Target, a helix-turn-helix protein from Eubacteriales: MENKFASRLKILRMSHRMTQDQVANYLGASRQAIANYEHGKRECGIDSLIMLSDLFGVTVDYLVGHSDEKN

Starting antibody Fv: VH: QVQLVQSGAEVKKPGSSVKVSCKASGGNTDFLIGHWVRQAPGQGLEWMGIIFTVLDTTYYNQRFKGRVTITADESTSTAYMELSSLRSEDTAVYYCARESEDDENIGVITVWGQGTLVTVSS VL: DIVMTQTPLSLSVTPGQPASISCRSSQSVVSRFGFSRLHWYLQKPGQSPQLLIYEVSNRFSGVPDRFSGSGSGTDFTLKISRVEAEDVGVYYCMQTNRYPDTFGQGTKLEIK

Structure prediction before any mutation:
């Protein structure tokens, strides 16, 4: 099963017209950390996952691919 | 090298609909972020809308008042644009375009289709 | 909607001479972190548009170095240091900072 977090994170960011630096600043992380998440090379921690859920207005279940329901 | 290949020219009557297809081929055929842009004869480019296929999310230029529907089929690397309730002023070349997925690029179109002429006449 | 205004709408240039095209936006097209969502396209006669410059000043692959872009905030410029016959066509600026994305009206470049 393909990891949906990486692809959903990237497209959510781009659809909100945000750079990786903007997401990184929001999380208190580096731009390279965001790039690693979007390319499937690393996974973020639970705190960051909750923050991304808040930033993009979607559920954690949606972000990680457990649900296709955004809300 | 990726190419966007659009369906052929169409002649339509007022009040009908048209559906233009756009298939990615010849390279990286991912079609994650697709734009549609039209150009009436002798006029400039007009942005119609965008689809984010992973999110199944679309944004439309409200100038078209709900007459445009953009869809995609990721399994065939094909995007579609349907324009309904056609009028003579909808006569234009319709382009599909693919946005760059590079990490640093936001809203940067790097590949354009060849265009599809839609002529609306009675 | 962000309105993009290009000047001039038409240019006639002697080959070898410079050309300059202005693009002004009704609102800032620069993100909070300084990234400008302003791009330039060329549509040659009978062709689809093609990317020239992205994010103000970055030349796309294969674009000659006689093309350069500059600007910030709401005022942007595309320059061609020496116009060649292959440069004829219509130049469009485009903003992607806010939906709906919008193009300038276009600037037609002709050889005199």
């Amino acid at each position: 099963m393909e990891n949906k977090f990486a692809s959903r994170l990237k497209i959510l960011r781009m659809s909100h017209r945000m750079t990786q630096d903007q997401v990184a600043n929001y999380l208190g992380a580096s731009r390279q950390a965001i790039a690693n998440y979007e390319h499937g090379k690393r996974e973020c921690g639970i705190d960051s996952l909750i923050m991304l859920s808040d930033l993009f207005g979607v559920t954690v279940d949606y972000l990680v691919g457990h649900s296709d329901e955004k809300n | 090298q990726v190419q966007l290949v659009q369906s052929g020219a169409e002649v339509k009557k007022p009040g009908s609909s048209v559906k233009v297809s756009c298939k990615a081929s010849g390279g990286n055929t991912d079609f994650l972020i697709g734009h549609w842009v039209r150009q009436a004869p002798g006029q400039g480019l007009e942005w119609m809308g965008i689809i984010f296929t992973v999110l199944d999310t679309t944004y439309y230029n409200q100038r078209f008042k709900g007459r445009v529907t953009i869809t995609a089929d990721e399994s065939t690397s094909t995007a579609y644009m349907e324009l309904s309730s056609l009028r003579s002023e909808d006569t234009a070349v319709y382009y599909c375009a693919r946005e760059s997925e590079d990490d640093e690029n936001i809203g940067v179109i790097t590949v354009w289709g060849q265009g599809t002429l839609v002529t609306v006449s009675s | 909607d962000i309105v993009m205004t290009q000047t001039p709408l038409s240019l006639s240039v002697t080959p070898g001479q410079p050309a300059s095209i202005s693009c002004r936006s009704s609102q800032s097209v620069v993100s909070r972190f300084g990234f400008s969502r302003l791009h330039w396209y060329l549509q040659k006669p009978g062709q689809s548009p093609q990317l020239l410059i992205y994010e103000v000043s970055n030349r796309f692959s294969g674009v000659p170095d006689r093309f350069s872009g500059s600007g910030s905030g709401t005022d942007f410029t595309l320059k061609i240091s020496r116009v060649e016959a292959e440069d004829v066509g219509v130049y469009y600026c485009m903003q992607t900072n806010r939906y709906p994305d919008t193009f300038g009206q276009g600037t037609k470049l002709e050889i005199k």

The site is largely helical. The heavy chain covers a hydrophobic patch formed by target I11, L12, M14 and Y62, and its CDR-H3 reaches the polar target residues K10, Q20 and H39. The light chain gathers around target R17, in a loop, and extends to T19, Q22 and N25.

Binder residues are marked heavy or light, and numbering is sequential along each chain. Every structure and binding outcome here is a computed prediction, and none comes from an experiment. Each round is compared with the parent sequence, the best design up to that point.

Round 1. Heavy S100, in CDR-H3, only grazes target M14. Is heavy S100→G harmful or helpful?

Result: Harmful, apparently, as predicted binding falls. The variant has no reliable placement on the target. So faint a contact hardly explains this, though glycine may make the loop too flexible.

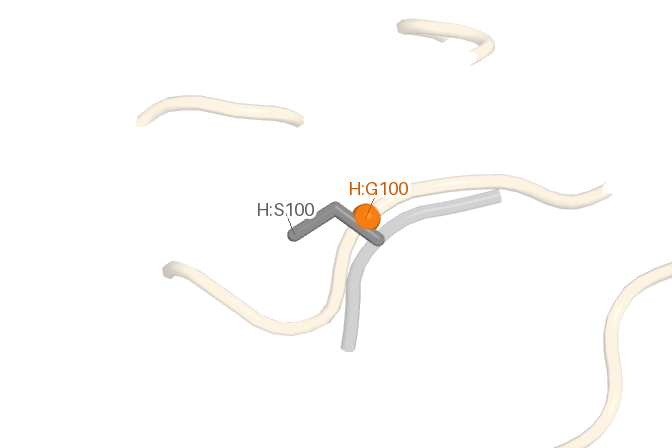
Heavy S100→G, with no target residue near enough to draw; close-ups show old side chains in gray, new ones in orange and target residues in blue. The close-ups each come from a single predicted structure, whose polar contacts are dashed; the description keeps to bonds found in a majority of the models.

Round 2. Heavy E101, in CDR-H3, makes a backbone hydrogen bond to target K10. What is the expected binding outcome of heavy E101→L?

Result: Likely improved, and the change enters the parent sequence. Leucine keeps the backbone bond and also rests against target M14. A nonpolar side chain probably suits that methionine better than a charged one does.

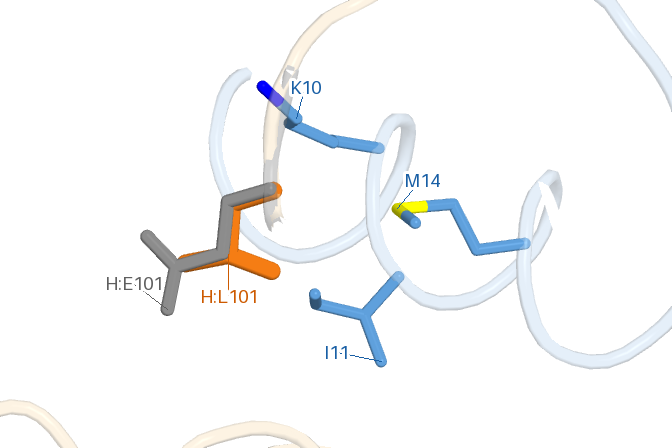
Heavy E101→L beside target K10, I11 and M14.

Round 3. Heavy F52 lies against target I11 and S15, and heavy L101 meets target K10 and M14. Heavy D103 forms a salt bridge with target K10 and hydrogen bonds with Q20 and H39. Do heavy F52→M, L101→F and D103→S leave binding intact?

Result: No, they are predicted to impair it severely, and no convincing complex forms. Losing an aromatic ring, crowding a contact or removing a salt bridge could each be responsible.

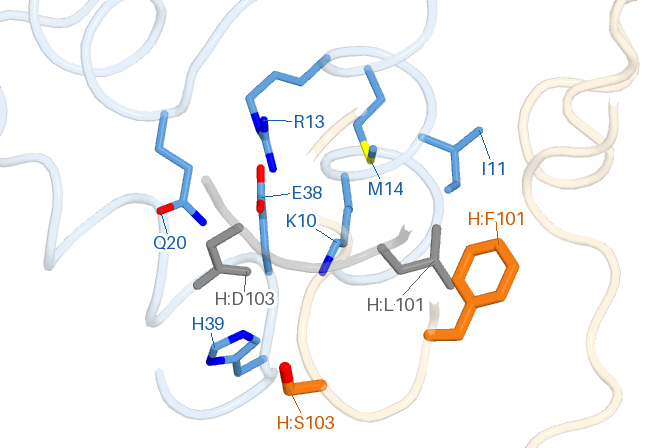
Heavy D103→S and L101→F, overlaid on the parent pose near target K10, M14, Q20 and H39.

Round 4. Heavy F52→E replaces the CDR-H2 ring that touches target I11 and S15. Would passing over this change mean missing a better binder?

Result: No, predicted binding declines sharply. The model cannot place the variant with confidence. Glutamate probably fails because it puts a charge against a largely nonpolar surface and gives up the ring's broad contact.

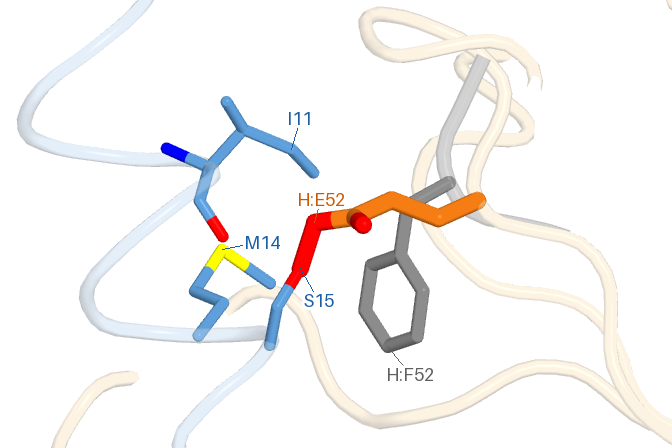
Heavy F52→E beside target I11, M14 and S15.

Round 5. Heavy D103 pairs with target K10, while light Y99 lies along target R17 and hydrogen bonds to it and to the S15 backbone. Do heavy D103→E and light Y99→F make a better binder?

Result: No, a much worse one in the prediction, with no dependable pose. Both changes look conservative, but one lengthens an acid already near target E38 and the other removes a hydrogen-bonding hydroxyl. Either might upset a precise polar fit.

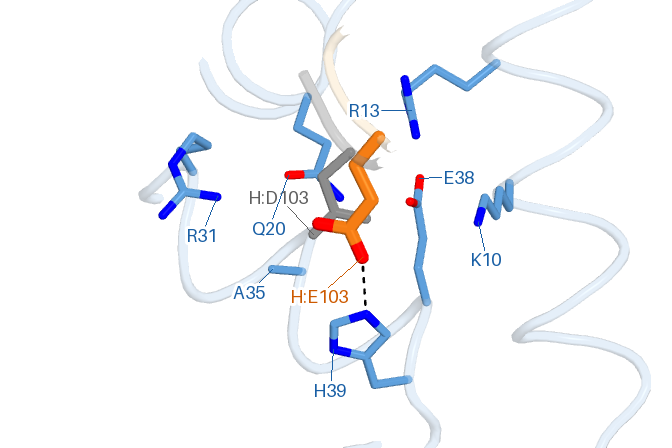
Heavy D103→E among target K10, Q20, E38 and H39.

Round 6. Heavy E104 has no lasting target contact, light F33 rests on target Q22, and light T96 bonds through its backbone to target R17. Are heavy E104→W, light F33→H and light T96→S harmful or helpful?

Result: Helpful, apparently. Predicted binding improves, and all three join the parent sequence. Heavy W104 lies against target R31, light H33 touches target D21 and hydrogen bonds to N25, and light S96 keeps the backbone bond. Tryptophan often pairs well with arginine, and histidine plausibly suits a polar surface, but the gain belongs to the set.

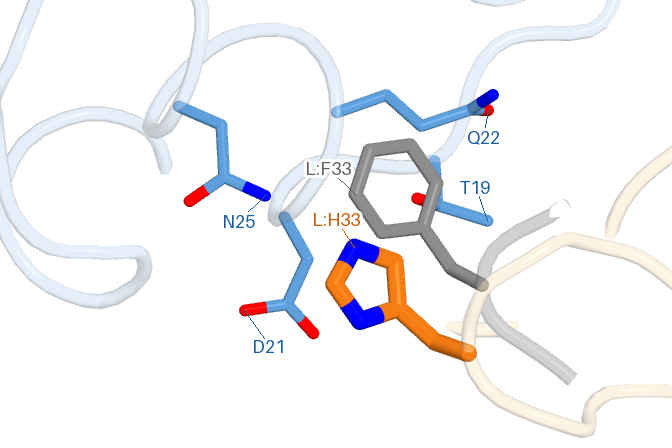
Light F33→H near target T19, D21, Q22 and N25, with the earlier binder overlaid on the variant's pose.

Round 7. Heavy F52 now covers target I11, M14 and S15, heavy W104 meets target R31, and light H33 meets target D21 and N25. How is binding expected to fare with heavy F52→N, heavy W104→E and light H33→F?

Result: Likely greatly impaired relative to the parent sequence, with the binder's position left uncertain. Two changes restore residues that earlier complexes accommodated, so suspicion falls on heavy F52→N, although this round does not isolate it.

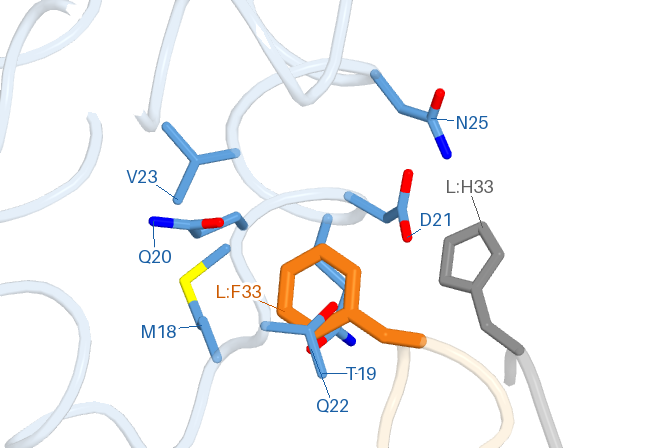
Light H33→F, overlaid on the parent pose near target D21, Q22 and N25.

Round 8. Heavy N105, in CDR-H3, just brushes target M14. Does heavy N105→D leave binding intact?

Result: Yes, predicted binding is essentially untouched, and the parent sequence stays as it is. Aspartate makes the same faint contact, while neighboring heavy I106 loses its packing against target M14. This marginal position seems able to accept a charge.

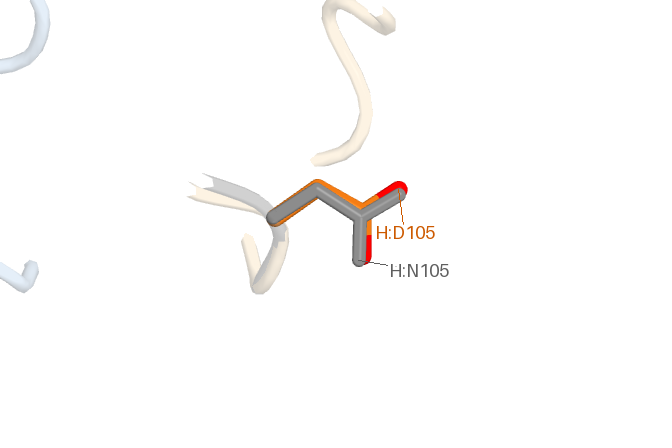
Heavy N105→D, with no target residue near enough to draw.

Round 9. Heavy F52→Q puts an amide where the ring meets target I11, M14 and S15. Would leaving it out mean missing a better binder?

Result: No, modelled binding drops steeply and no clear pose emerges. Glutamine is neutral, so charge alone is unlikely to explain the glutamate result. The patch appears to need the ring's shape and hydrophobic surface.

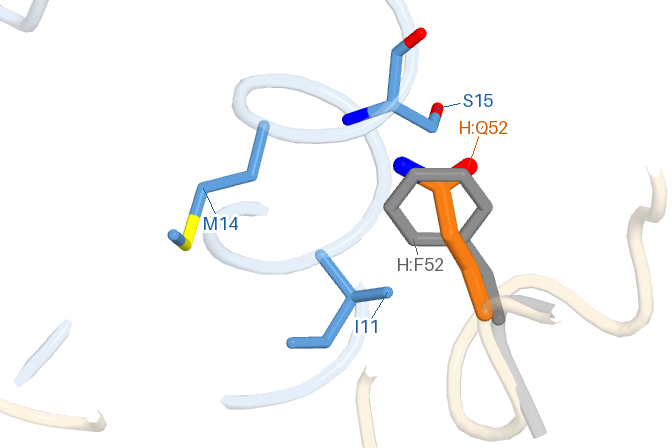
Heavy F52→Q, overlaid on the parent pose near target I11, M14 and S15.

Round 10. Heavy F52 sits over target I11, M14 and S15, and light R37 hydrogen bonds to the backbone of target R17. Do heavy F52→G and light R37→L make a better binder?

Result: No, a far worse one by prediction, and it does not dock convincingly. Glycine presumably leaves a hollow at the interface, and a leucine side chain cannot supply arginine's hydrogen bond. Their separate costs are unknown.

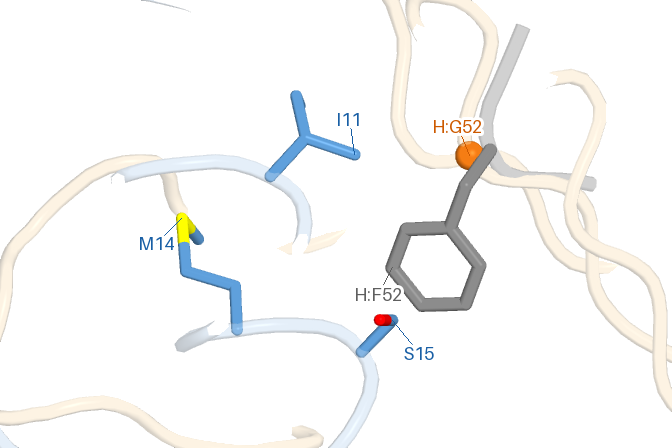
Heavy F52→G beside target I11, M14 and S15.

Round 11. Heavy F52 contacts the patch around target I11, while heavy D103 links target K10, Q20 and H39. Are heavy F52→N and D103→Y harmful or helpful?

Result: Very harmful, according to the model, which finds no trustworthy arrangement. The pair may damage two regions at once, placing a small polar group on the hydrophobic patch and a bulky, uncharged ring where the salt bridge was.

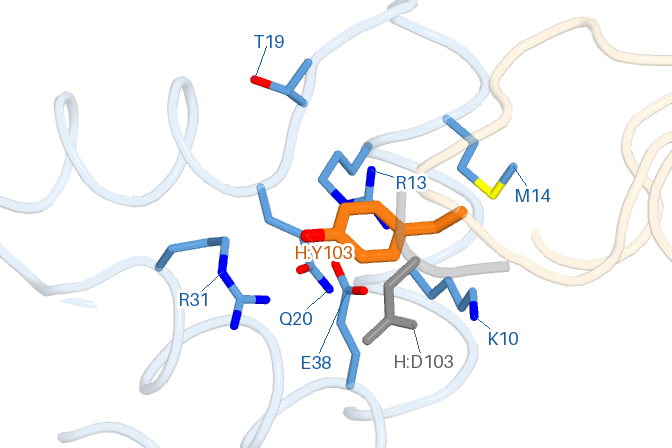
Heavy D103→Y, overlaid on the parent pose near target K10, R13, Q20 and E38.

Round 12. Heavy F52 touches target I11, M14 and S15, heavy N105 skims target M14, and light S36 has no consistent target contact. What binding outcome is expected from heavy F52→S, heavy N105→D and light S36→T?

Result: Likely much impaired, with no settled pose. Heavy N105→D is tolerated alone, and light S36→T is a small change away from the main contacts. Loss of the ring is therefore the likeliest cause.

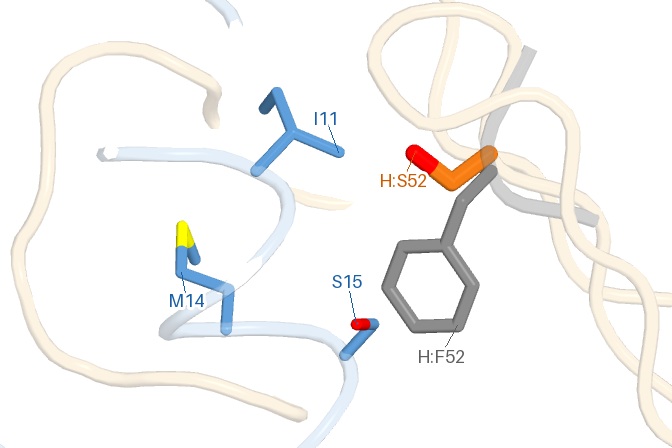
Heavy F52→S, overlaid on the parent pose near target I11, M14 and S15.

Round 13. Heavy L55, in CDR-H2, nestles among target I11, L12 and Y62, and its backbone hydrogen bonds to target K70. Does heavy L55→W leave binding intact?

Result: No, it badly impairs predicted binding, and the complex becomes uncertain. Tryptophan is hydrophobic too, which suggests a problem of size or shape. Its double ring probably cannot fit the space that leucine fills.

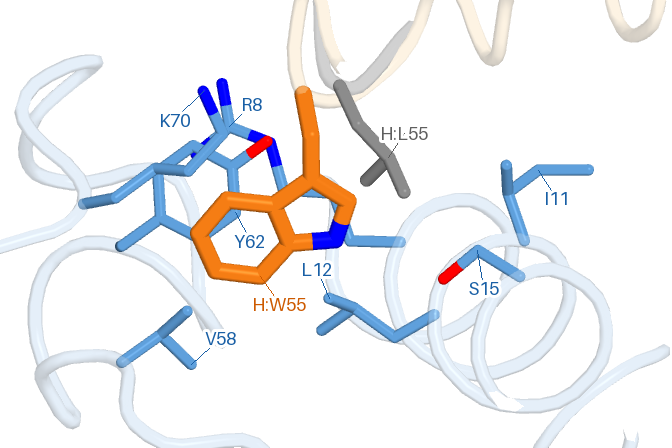
Heavy L55→W, overlaid on the parent pose near target I11, L12, Y62 and K70.

Round 14. Light H33 meets target D21 and N25, light R37 bonds to the backbone of target R17, and light D101 forms a salt bridge with that same arginine. Would skipping light H33→R, R37→Q and D101→K mean missing a better binder?

Result: No, computed binding is far weaker, and no credible placement remains. Reversing the charge beside target R17 could turn attraction into repulsion, though the other two changes may also contribute.

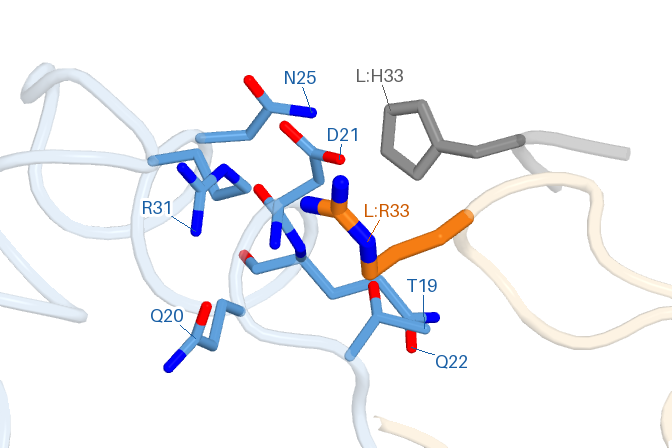
Light H33→R, overlaid on the parent pose near target D21, Q22, N25 and R31.

Round 15. Heavy L55 fills the space by target I11, L12 and Y62, and heavy I106 leans on target M14 and R17. Do heavy L55→D and I106→V make a better binder?

Result: No, a much worse one is predicted. Heavy D55 hydrogen bonds to target Y62 but loses leucine's packing and the backbone bond to target K70. Heavy V106 touches target R17, M18 and T19, and light R37 gains a hydrogen bond to target Q22. The new polar contacts apparently cannot repay the lost hydrophobic fit, although neither change is tested alone.

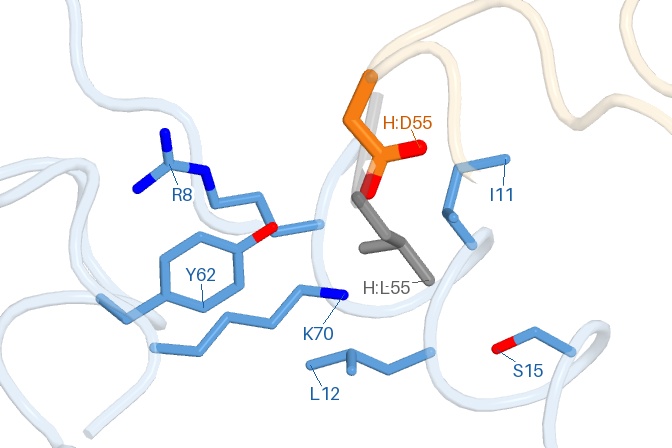
Heavy L55→D beside target I11, L12, Y62 and K70.

Round 16. Heavy L32, in CDR-H1, rests against target I11, and heavy Y59, in CDR-H2, scarcely reaches target S15. What is the expected binding outcome of heavy L32→N and Y59→L?

Result: Likely improved, and both changes pass into the parent sequence. Neither new residue keeps a steady contact with the target, so the contacts do not explain the gain.

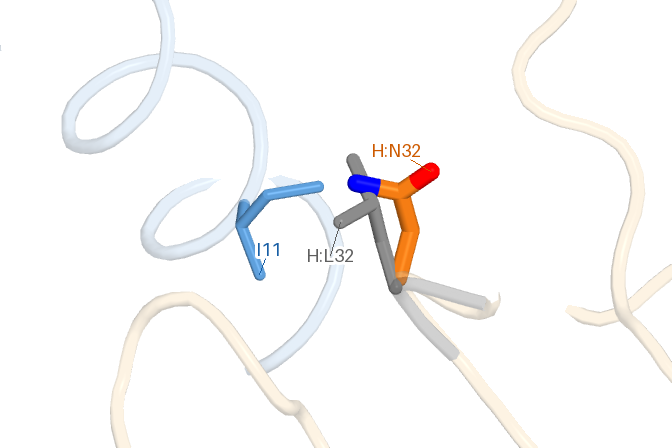
Heavy L32→N beside target I11.

Round 17. Heavy I50 grazes target R17, heavy F52 lies on target I11 and S15, and heavy L55 contacts target I11, L12, Y62 and K70. What binding is expected after heavy I50→Q, F52→H and L55→I?

Result: Likely severely impaired relative to the parent sequence, with no reliable complex to inspect. Histidine is smaller and more polar than phenylalanine, isoleucine branches differently from leucine, and glutamine adds polarity. Any of these could disturb the fit of CDR-H2.

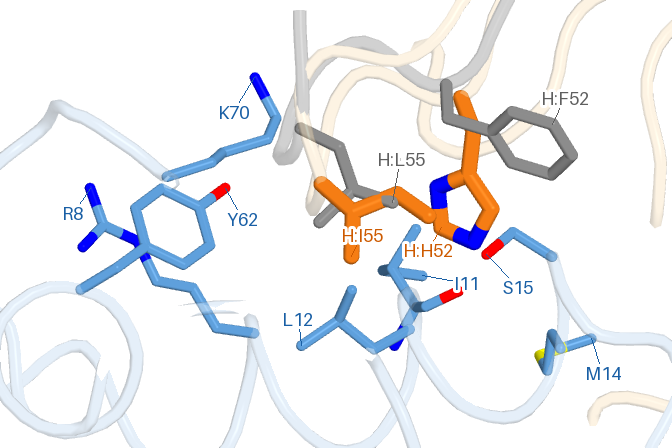
Heavy L55→I and F52→H, overlaid on the parent pose near target I11, L12, S15 and Y62.

The best design overall is the parent sequence from round 16: VH: QVQLVQSGAEVKKPGSSVKVSCKASGGNTDFNIGHWVRQAPGQGLEWMGIIFTVLDTTLYNQRFKGRVTITADESTSTAYMELSSLRSEDTAVYYCARESLDDWNIGVITVWGQGTLVTVSS VL: DIVMTQTPLSLSVTPGQPASISCRSSQSVVSRHGFSRLHWYLQKPGQSPQLLIYEVSNRFSGVPDRFSGSGSGTDFTLKISRVEAEDVGVYYCMQSNRYPDTFGQGTKLEIK

It carries heavy L32→N, Y59→L, E101→L and E104→W with light F33→H and T96→S. Its modelled interface is confident, and it is predicted to bind far better than the starting antibody.

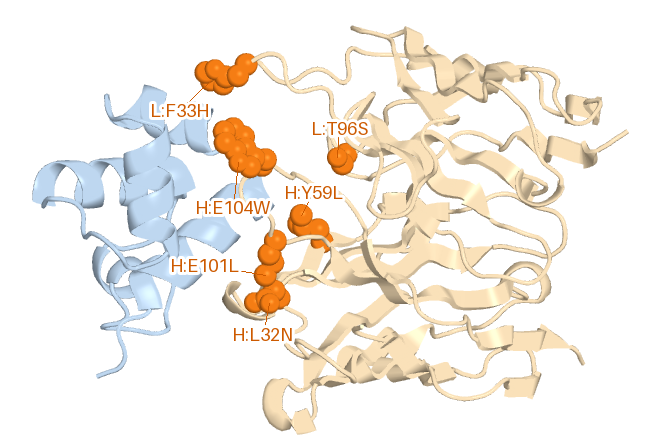
The final complex, with the target pale blue, the binder pale orange and side chains that differ from the start as orange spheres.

What does this target want from a binder? The predictions favor closely fitted hydrophobic side chains on the patch around target I11 and M14: phenylalanine at heavy 52 and leucine at heavy 55 and 101, supported by heavy I33, V54 and I106. Of the gains, only heavy E101→L is established by a single change.

Around that patch, they favor matched polar partners. Heavy D103 engages target K10, Q20 and H39, while light R37, S96, Y99 and D101 hold target R17. At the edges, the favored design sets heavy W104 against target R31 and light H33 against target Q22. The evidence for these positions comes from modelled contacts and grouped changes, so each preference is less certain.

The predictions argue against polar or tiny residues at heavy 52, a bulky ring at heavy 55 and glycine at heavy 100. More tentatively, they also discourage an acid at heavy 55 and changes that disturb the salt bridges to target K10 and R17.